Designing a nanobody against ParE

Our target is ParE, a plasmid stabilization system protein from Acidaminobacter. The site we are looking at is a largely hydrophobic surface built from helix, strand and loop, with charged residues around it.

The target sequence is: MDNTFTIEYLPLAEEDIKTIFDYIRIDDPNTAVKILDQFDKKIDLLTNFPYMGAVPRDPYIAQMKYRFLVVETFLVFYVVMEELNKVEIRRVFNSKQKYDAFL

We start from this nanobody, numbered sequentially along its chain: QVQLQESGGGLVQPGGSLRLSCAASGLIDSINGMGWFRQAPGKEREFVAMIDYEVGFTDYADSVKGRFTISRDNGKNTVYLQMDSLKPEDTAVYYCAALVSVLSDLGLPNPELSWGQGTQVTVSS

Computed backbone of the complex, before any changes:
């Protein structure tokens, strides 16, 4: 594929996804695999559409140029680094978590 | 729902030009951006160009930079791809794609791609 942006995961974002996977697979391994596939597919769209994610309504989080994607109940927070042609995946939270302290 | 219709494909000699159009209909207020992809026989569909409606960002595949220009019509739901200096390797079916914002079960915006039917571009050598 001729992708214009590269995707980079911060170590914390990889840990977030792993934690989600490990938690779900205890009771439902098939759903755990489906969630990983959904993360991969949704995040891959950012290689072509880096600004597709919504801007958070919290003004302090929005000032830091974060955007987010929705995968099931989870929010994938990322930033666009145009000068590097890079999207950096920063964190993945459940939508019910208080996430302003983690950004 | 959003429907996309491409037009403007055809046969052109190397070095020629074509202008593709993609007209959107339906719930067009939900479109956050549009782009073009292409698929040559035996190859995977590849990105060509995009325009984001919120920020105005545009980007192009390296293989078409300087030759292709994406644009949109103000007040209309049409995006264009001006293709200049066409080469035989540009031969493909060109697909329009739209980022359509739908609400997730959480009530949050969750954009998804919607695809057109494609239009054939053939650059004869």
């Amino acid at each position: 594929m001729d992708n214009t942006f590269t995707i980079e995961y911060l170590p914390l974002a990889e840990e977030d996804i792993k934690t989600i996977f490990d938690y779900i697979r205890i009771d439902d391994p098939n759903t755990a695999v489906k969630i990983l596939d959904q993360f991969d597919k949704k995040i891959d769209l950012l290689t072509n559409f880096p600004y597709m994610g919504a801007v958070p309504r919290d003004p302090y989080i929005a000032q830091m140029k974060y955007r987010f994607l929705v995968v099931e109940t989870f929010l994938v927070f990322y930033v666009v680094m145009e000068e590097l042609n890079k999207v950096e995946i920063r964190r993945v939270f459940n939508s019910k978590q208080k996430y302003d302290a983690f950004l | 729902q959003v429907q996309l219709q491409e037009s403007g494909g055809g046969l052109v000699q190397p070095g020629g030009s074509l202008r593709l159009s993609c007209a959107a209909s339906g719930l067009i207020d939900s479109i956050n951006g549009m782009g073009w992809f292409r698929q040559a026989p035996g190859k995977e569909r590849e990105f060509v160009a995009m325009i984001d409606y919120e920020v105005g960002f545009t980007d192009y595949a390296d293989s078409v930079k300087g030759r292709f220009t994406i644009s949109r019509d103000n007040g209309k739901n049409t995006v264009y791809l001006q293709m200049d200096s066409l080469k035989p390797e540009d031969t493909a079916v060109y697909y329009c794609a739209a980022l359509v914002s739908v609400l997730s079960d959480l009530g949050l915006p969750n954009p998804e791609l919607s695809w057109g039917q494609g239009t054939q571009v053939t650059v004869s050598s």

At the outset, the binder's framework and its CDR2 and CDR3 loops gather around target F49. CDR2 also meets target Y51, while CDR3 reaches the strand carrying target F68 and V70. Nothing here is measured: structures and binding outcomes alike are computed. We compare each mutant with the best design so far, which we call the template.

Mutant 1. We change E to R at position 54 and F to Y at position 57, both in CDR2. E54 forms a salt bridge with target R67, and F57 rests against target F5, P50, Y51 and E82. Together the edits yield a much looser predicted binder, with no reliable docked structure. Either the charge reversal or the added hydroxyl could be responsible.

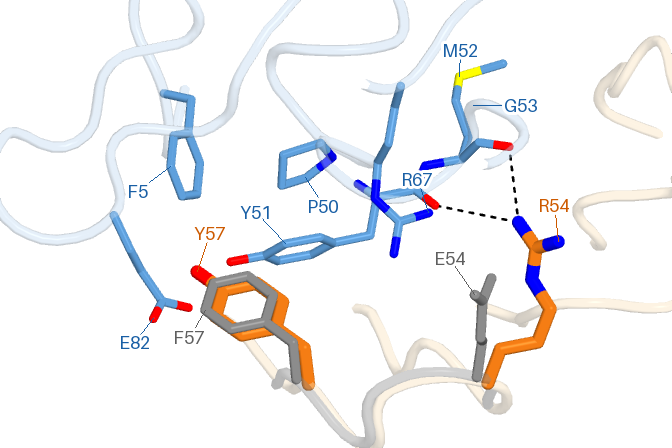
The edits at 54 and 57 near target F5, Y51, R67 and E82, with old side chains gray, new ones orange and target residues blue. Dashes in these pictures mark polar contacts in a single prediction; the discussion ignores those that don't recur across predictions.

Mutant 2. Next is G to D at position 56, a CDR2 residue with no lasting target contact. Set against the template, this is predicted to be a stronger binder, and we keep it. D56 makes no lasting contact either, but framework A61 now touches target D2, and S63 hydrogen bonds to it. The benefit may be indirect, perhaps through the shape of the loop.

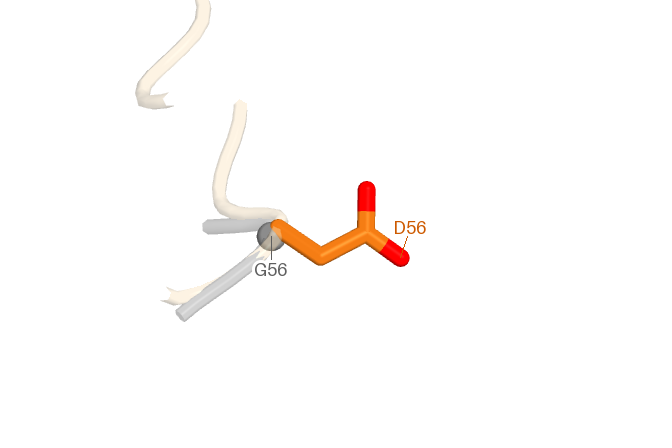
G to D at position 56, with no target residue near enough to draw.

Mutant 3. In CDR3, we change L to A at position 113, where the leucine lies against target L45 and F49. Predicted engagement falls sharply, and no convincing complex emerges. Alanine is probably too short to cover this hydrophobic patch.

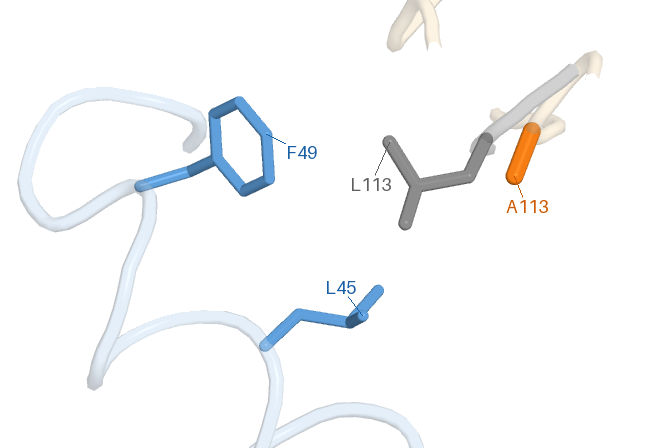
L to A at position 113 beside target L45 and F49, with the mutant overlaid on the template's pose.

Mutant 4. Now we try F to L at position 57, whose ring contacts target F5, Y51 and E82. The computed affinity shows a steep decline, again without a dependable structure. Leucine is hydrophobic too, so this pocket seems to need the size or flat shape of the ring.

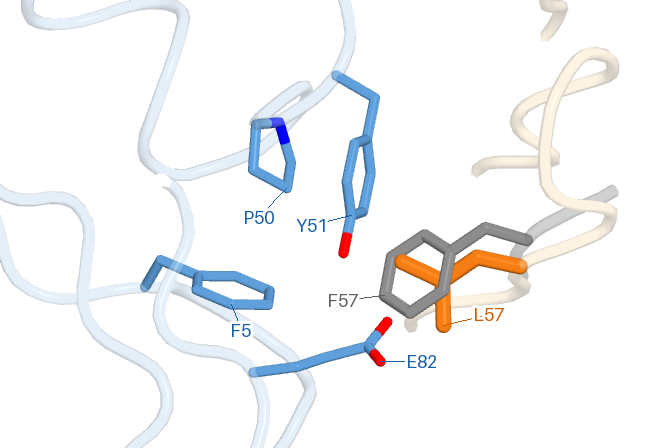
F to L at position 57 among target F5, P50, Y51 and E82.

Mutant 5. We pair E to R at position 54 with L to I at position 106 in CDR3. E54 has its salt bridge to target R67, and L106 touches target T73. The pair is expected to bind more tightly, and becomes the template. Despite the like charge of target R67 nearby, R54 hydrogen bonds to the backbone of target Y51, M52 and G53, while I106 touches both target V70 and T73. Either edit could supply the gain. Since arginine is tolerated here, suspicion in mutant 1 shifts toward the tyrosine.

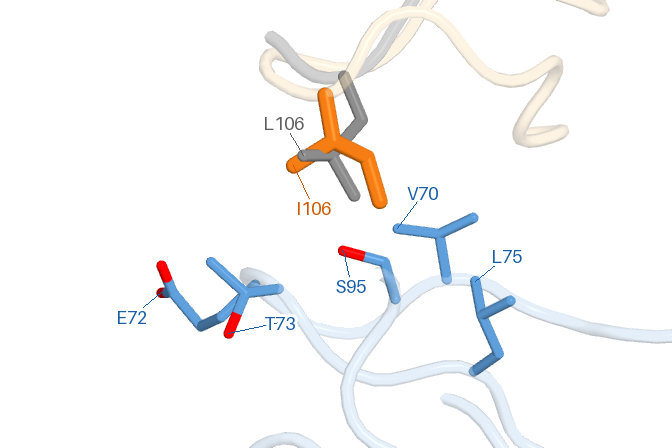
L to I at position 106 near target V70, T73 and L75.

Mutant 6. Here the edits are D to F at position 52 in CDR2 and P to A at position 109 in CDR3. D52 grazes target Y51 and M52, and P109 sits on target A54. They yield a far looser binder in the prediction, docked differently. F52 lands on target M64 and Y66, and A109 only brushes target F68 and L75. Added bulk or lost proline rigidity could each upset the original fit.

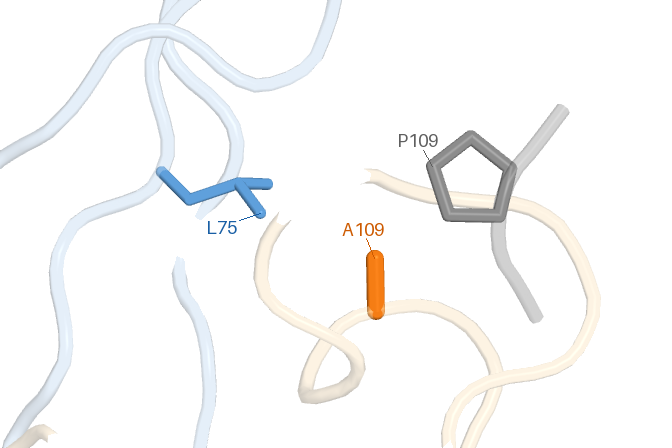
P to A at position 109 near target L75, with the template overlaid on the mutant's pose.

Mutant 7. We change L to S at position 108, where CDR3 presses on target F68 and L75. This mutant is predicted to be a much weaker binder than the template. Serine keeps the contact with F68 but loses L75, which suggests that a small polar group covers this greasy surface poorly.

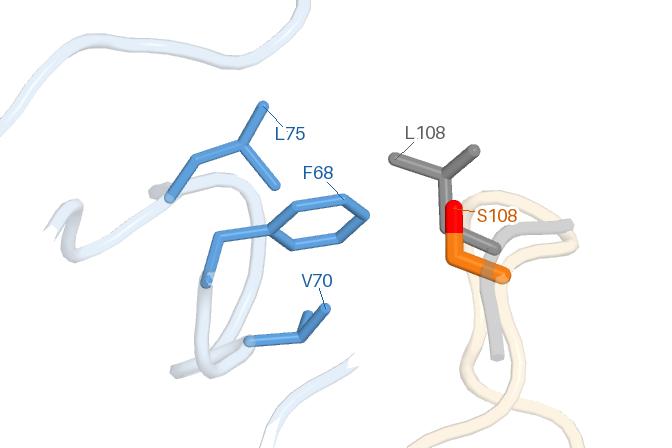
L to S at position 108 beside target F68, V70 and L75.

Mutant 8. We combine D to S at position 59 in CDR2 with L to F at position 113. D59 lies against target T4, and L113 against target F49. Modelled engagement is reduced. F113 reaches target L45 as well as F49, but S59 only skims target N3 and N48, and binder F47 loses target T4. A loosened hold near the target's N terminus may matter, though we cannot separate the edits.

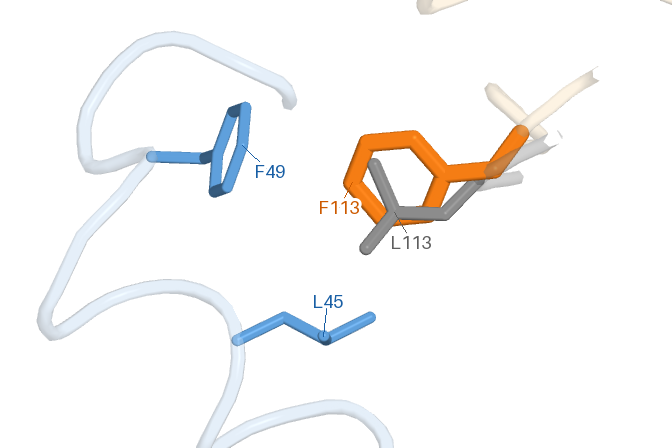
L to F at position 113 next to target L45 and F49.

Mutant 9. In CDR3, we change L to Y at position 99 and N to T at position 110. L99 contacts target F49 and M52, while N110 hydrogen bonds to target K42 and to the backbone of target V70. Predicted affinity improves, and both edits go forward. Y99 keeps the leucine's partners, and T110 keeps the V70 bond but gives up K42. Binder P111 also lets go of K42 and settles onto target G53 and L69, while binder D52 closes on target Y51. Snugger packing plausibly outweighs the lost hydrogen bonds, but the credit belongs to the pair.

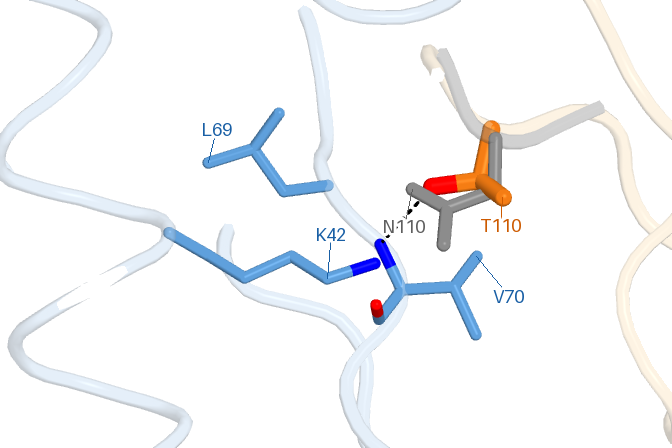
N to T at position 110 near target K42, L69 and V70.

Mutant 10. Staying in CDR3, we take S to V at position 104 and L to F at position 113. These residues touch target V70 and F49, respectively. The predicted result is much less tight binding. F113 spreads across target L45, F49 and M52, yet V104 hardly reaches V70, and the framework loses contacts with target D2 and T4. Both mutants carrying F113 lose framework contact with T4, so the ring may tilt the binder, although neither tests it alone.

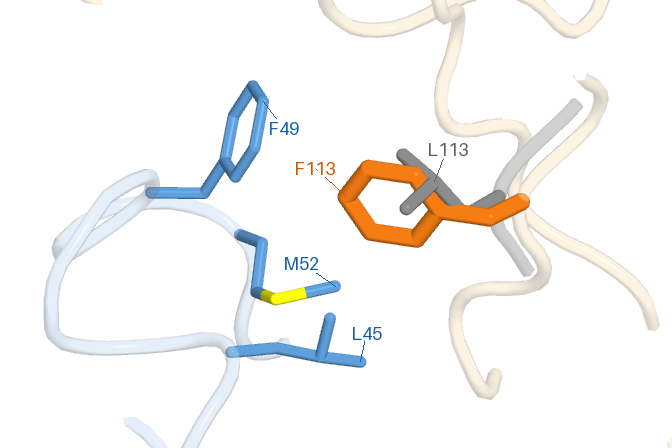
L to F at position 113 among target L45, F49 and M52.

Mutant 11. We change R back to E at position 54, and D to E at position 59. R54 bonds to the backbone of target residues 51 to 53, and D59 hydrogen bonds to target T4. These edits yield a looser predicted binder. The salt bridge to target R67 returns in place of the backbone bonds, and the longer E59 bonds to target N3 instead of T4. Either exchange may be costly, and restoring the charge pair is not enough to offset it.

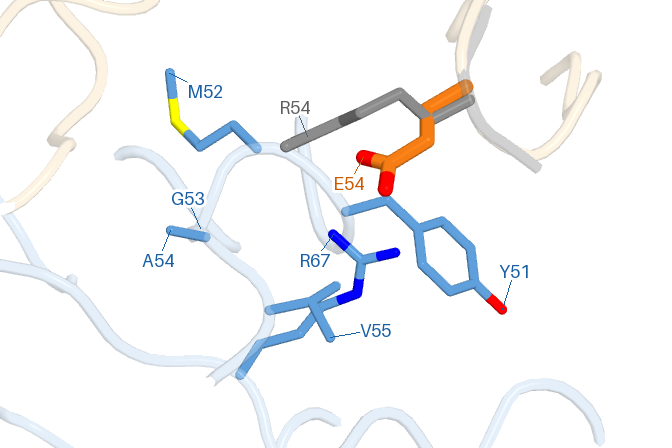
R to E at position 54 near target Y51, M52, G53 and R67.

Mutant 12. Next come G to S at position 35 in CDR1 and D to S at position 59. G35 sits just within reach of target F49, and D59 holds target T4. Against the template, the mutant is computed to be far weaker. S35 now presses on F49, S59 loses T4, and framework F37 loses target N48. Crowding at F49, the missing hydrogen bond, or both could explain this.

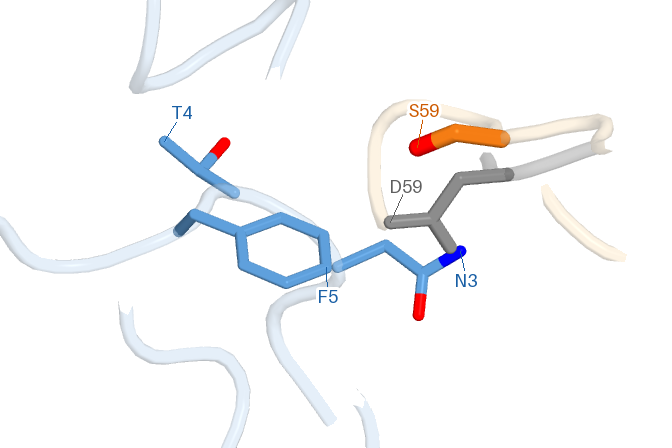
D to S at position 59 beside target N3, T4 and F5.

Mutant 13. We try G to P at position 35, again replacing the glycine at the edge of target F49. Predicted engagement drops steeply, with no trustworthy binding mode. Proline adds bulk and restricts the backbone, so it may disturb the nanobody's own fold as well as the interface.

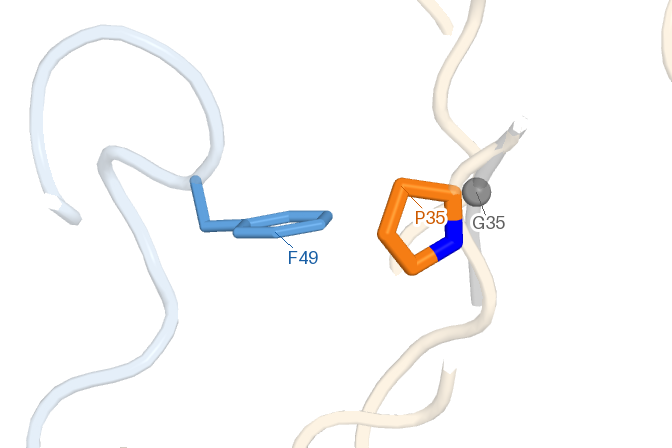
G to P at position 35 near target F49, with the mutant overlaid on the template's pose.

Mutant 14. We change L to F at position 108, the leucine on target F68 and L75. Computed affinity shows no real departure from the template, so leucine stays. The ring keeps both partners and adds target S95, while binder T110 loses its bond to the target V70 backbone. Taken with the serine result, this suggests that the position needs hydrophobic bulk but is flexible about shape.

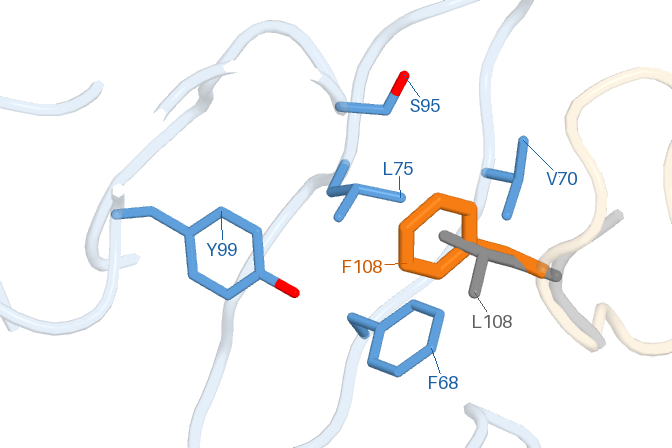
L to F at position 108 near target F68, V70, L75 and S95.

Mutant 15. We pair D to Y at position 52 with P to K at position 109. D52 contacts target Y51, and P109 contacts target A54 and F68. The mutant is expected to bind far less tightly, and finds no credible pose. As in mutant 6, an aromatic ring arrives at 52 just as the proline leaves, so we cannot tell which does the damage.

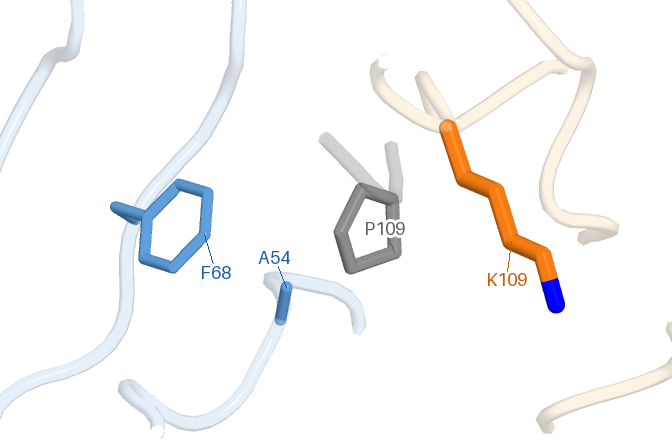
P to K at position 109 near target A54 and F68, with the mutant overlaid on the template's pose.

Mutant 16. We change G to L at position 35 and D to Y at position 59. The glycine grazes target F49, and the aspartate hydrogen bonds to target T4. The prediction is a much looser binder with no well-defined complex. Both replacements are considerably larger, and either may simply lack room.

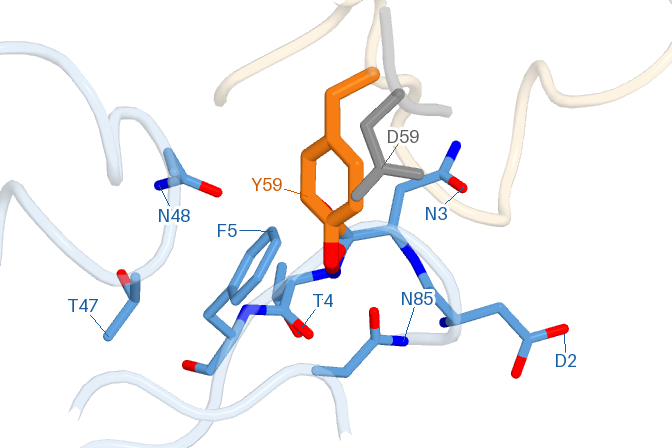
D to Y at position 59 near target D2, N3, T4 and N48.

The best design overall is mutant 9, which is predicted to bind far better than the start, with a confidently modelled interface. It carries R54, D56, Y99, I106 and T110.

Its sequence is: QVQLQESGGGLVQPGGSLRLSCAASGLIDSINGMGWFRQAPGKEREFVAMIDYRVDFTDYADSVKGRFTISRDNGKNTVYLQMDSLKPEDTAVYYCAAYVSVLSDIGLPTPELSWGQGTQVTVSS

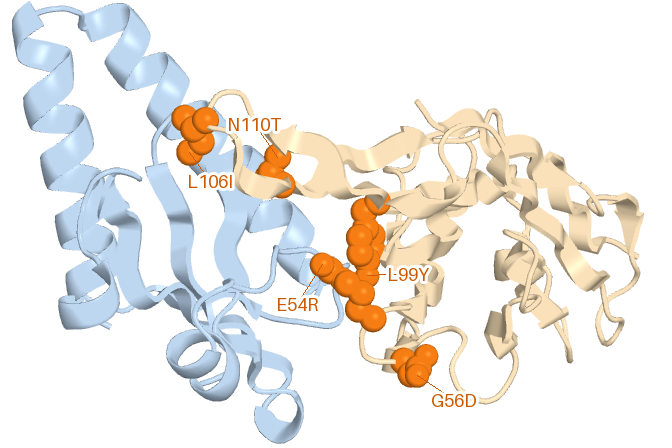
The final complex, with the target pale blue, the binder pale orange and side chains that differ from the start as orange spheres.

So what does ParE want from a binder? The predictions favor close hydrophobic cover of target F49 and M52, shared among binder F37, M50, Y99, P111 and L113. They favor leucine over alanine at binder position 113, phenylalanine at 57 against target F5 and Y51, and leucine or phenylalanine at 108 against target F68 and L75. I106 and T110, each introduced alongside another edit, complete the hold on target V70.

On the polar side, the favored design has binder R54 bonding to the target backbone, D59 bonding to target T4, and D56, which seems to help indirectly. The predictions argue against shrinking the hydrophobic residues at binder positions 57, 108 and 113, and against proline at 35. More tentatively, because the evidence comes from paired edits, they favor keeping binder G35, D52, D59, S104 and P109, and avoiding tyrosine at 57 and phenylalanine at 113.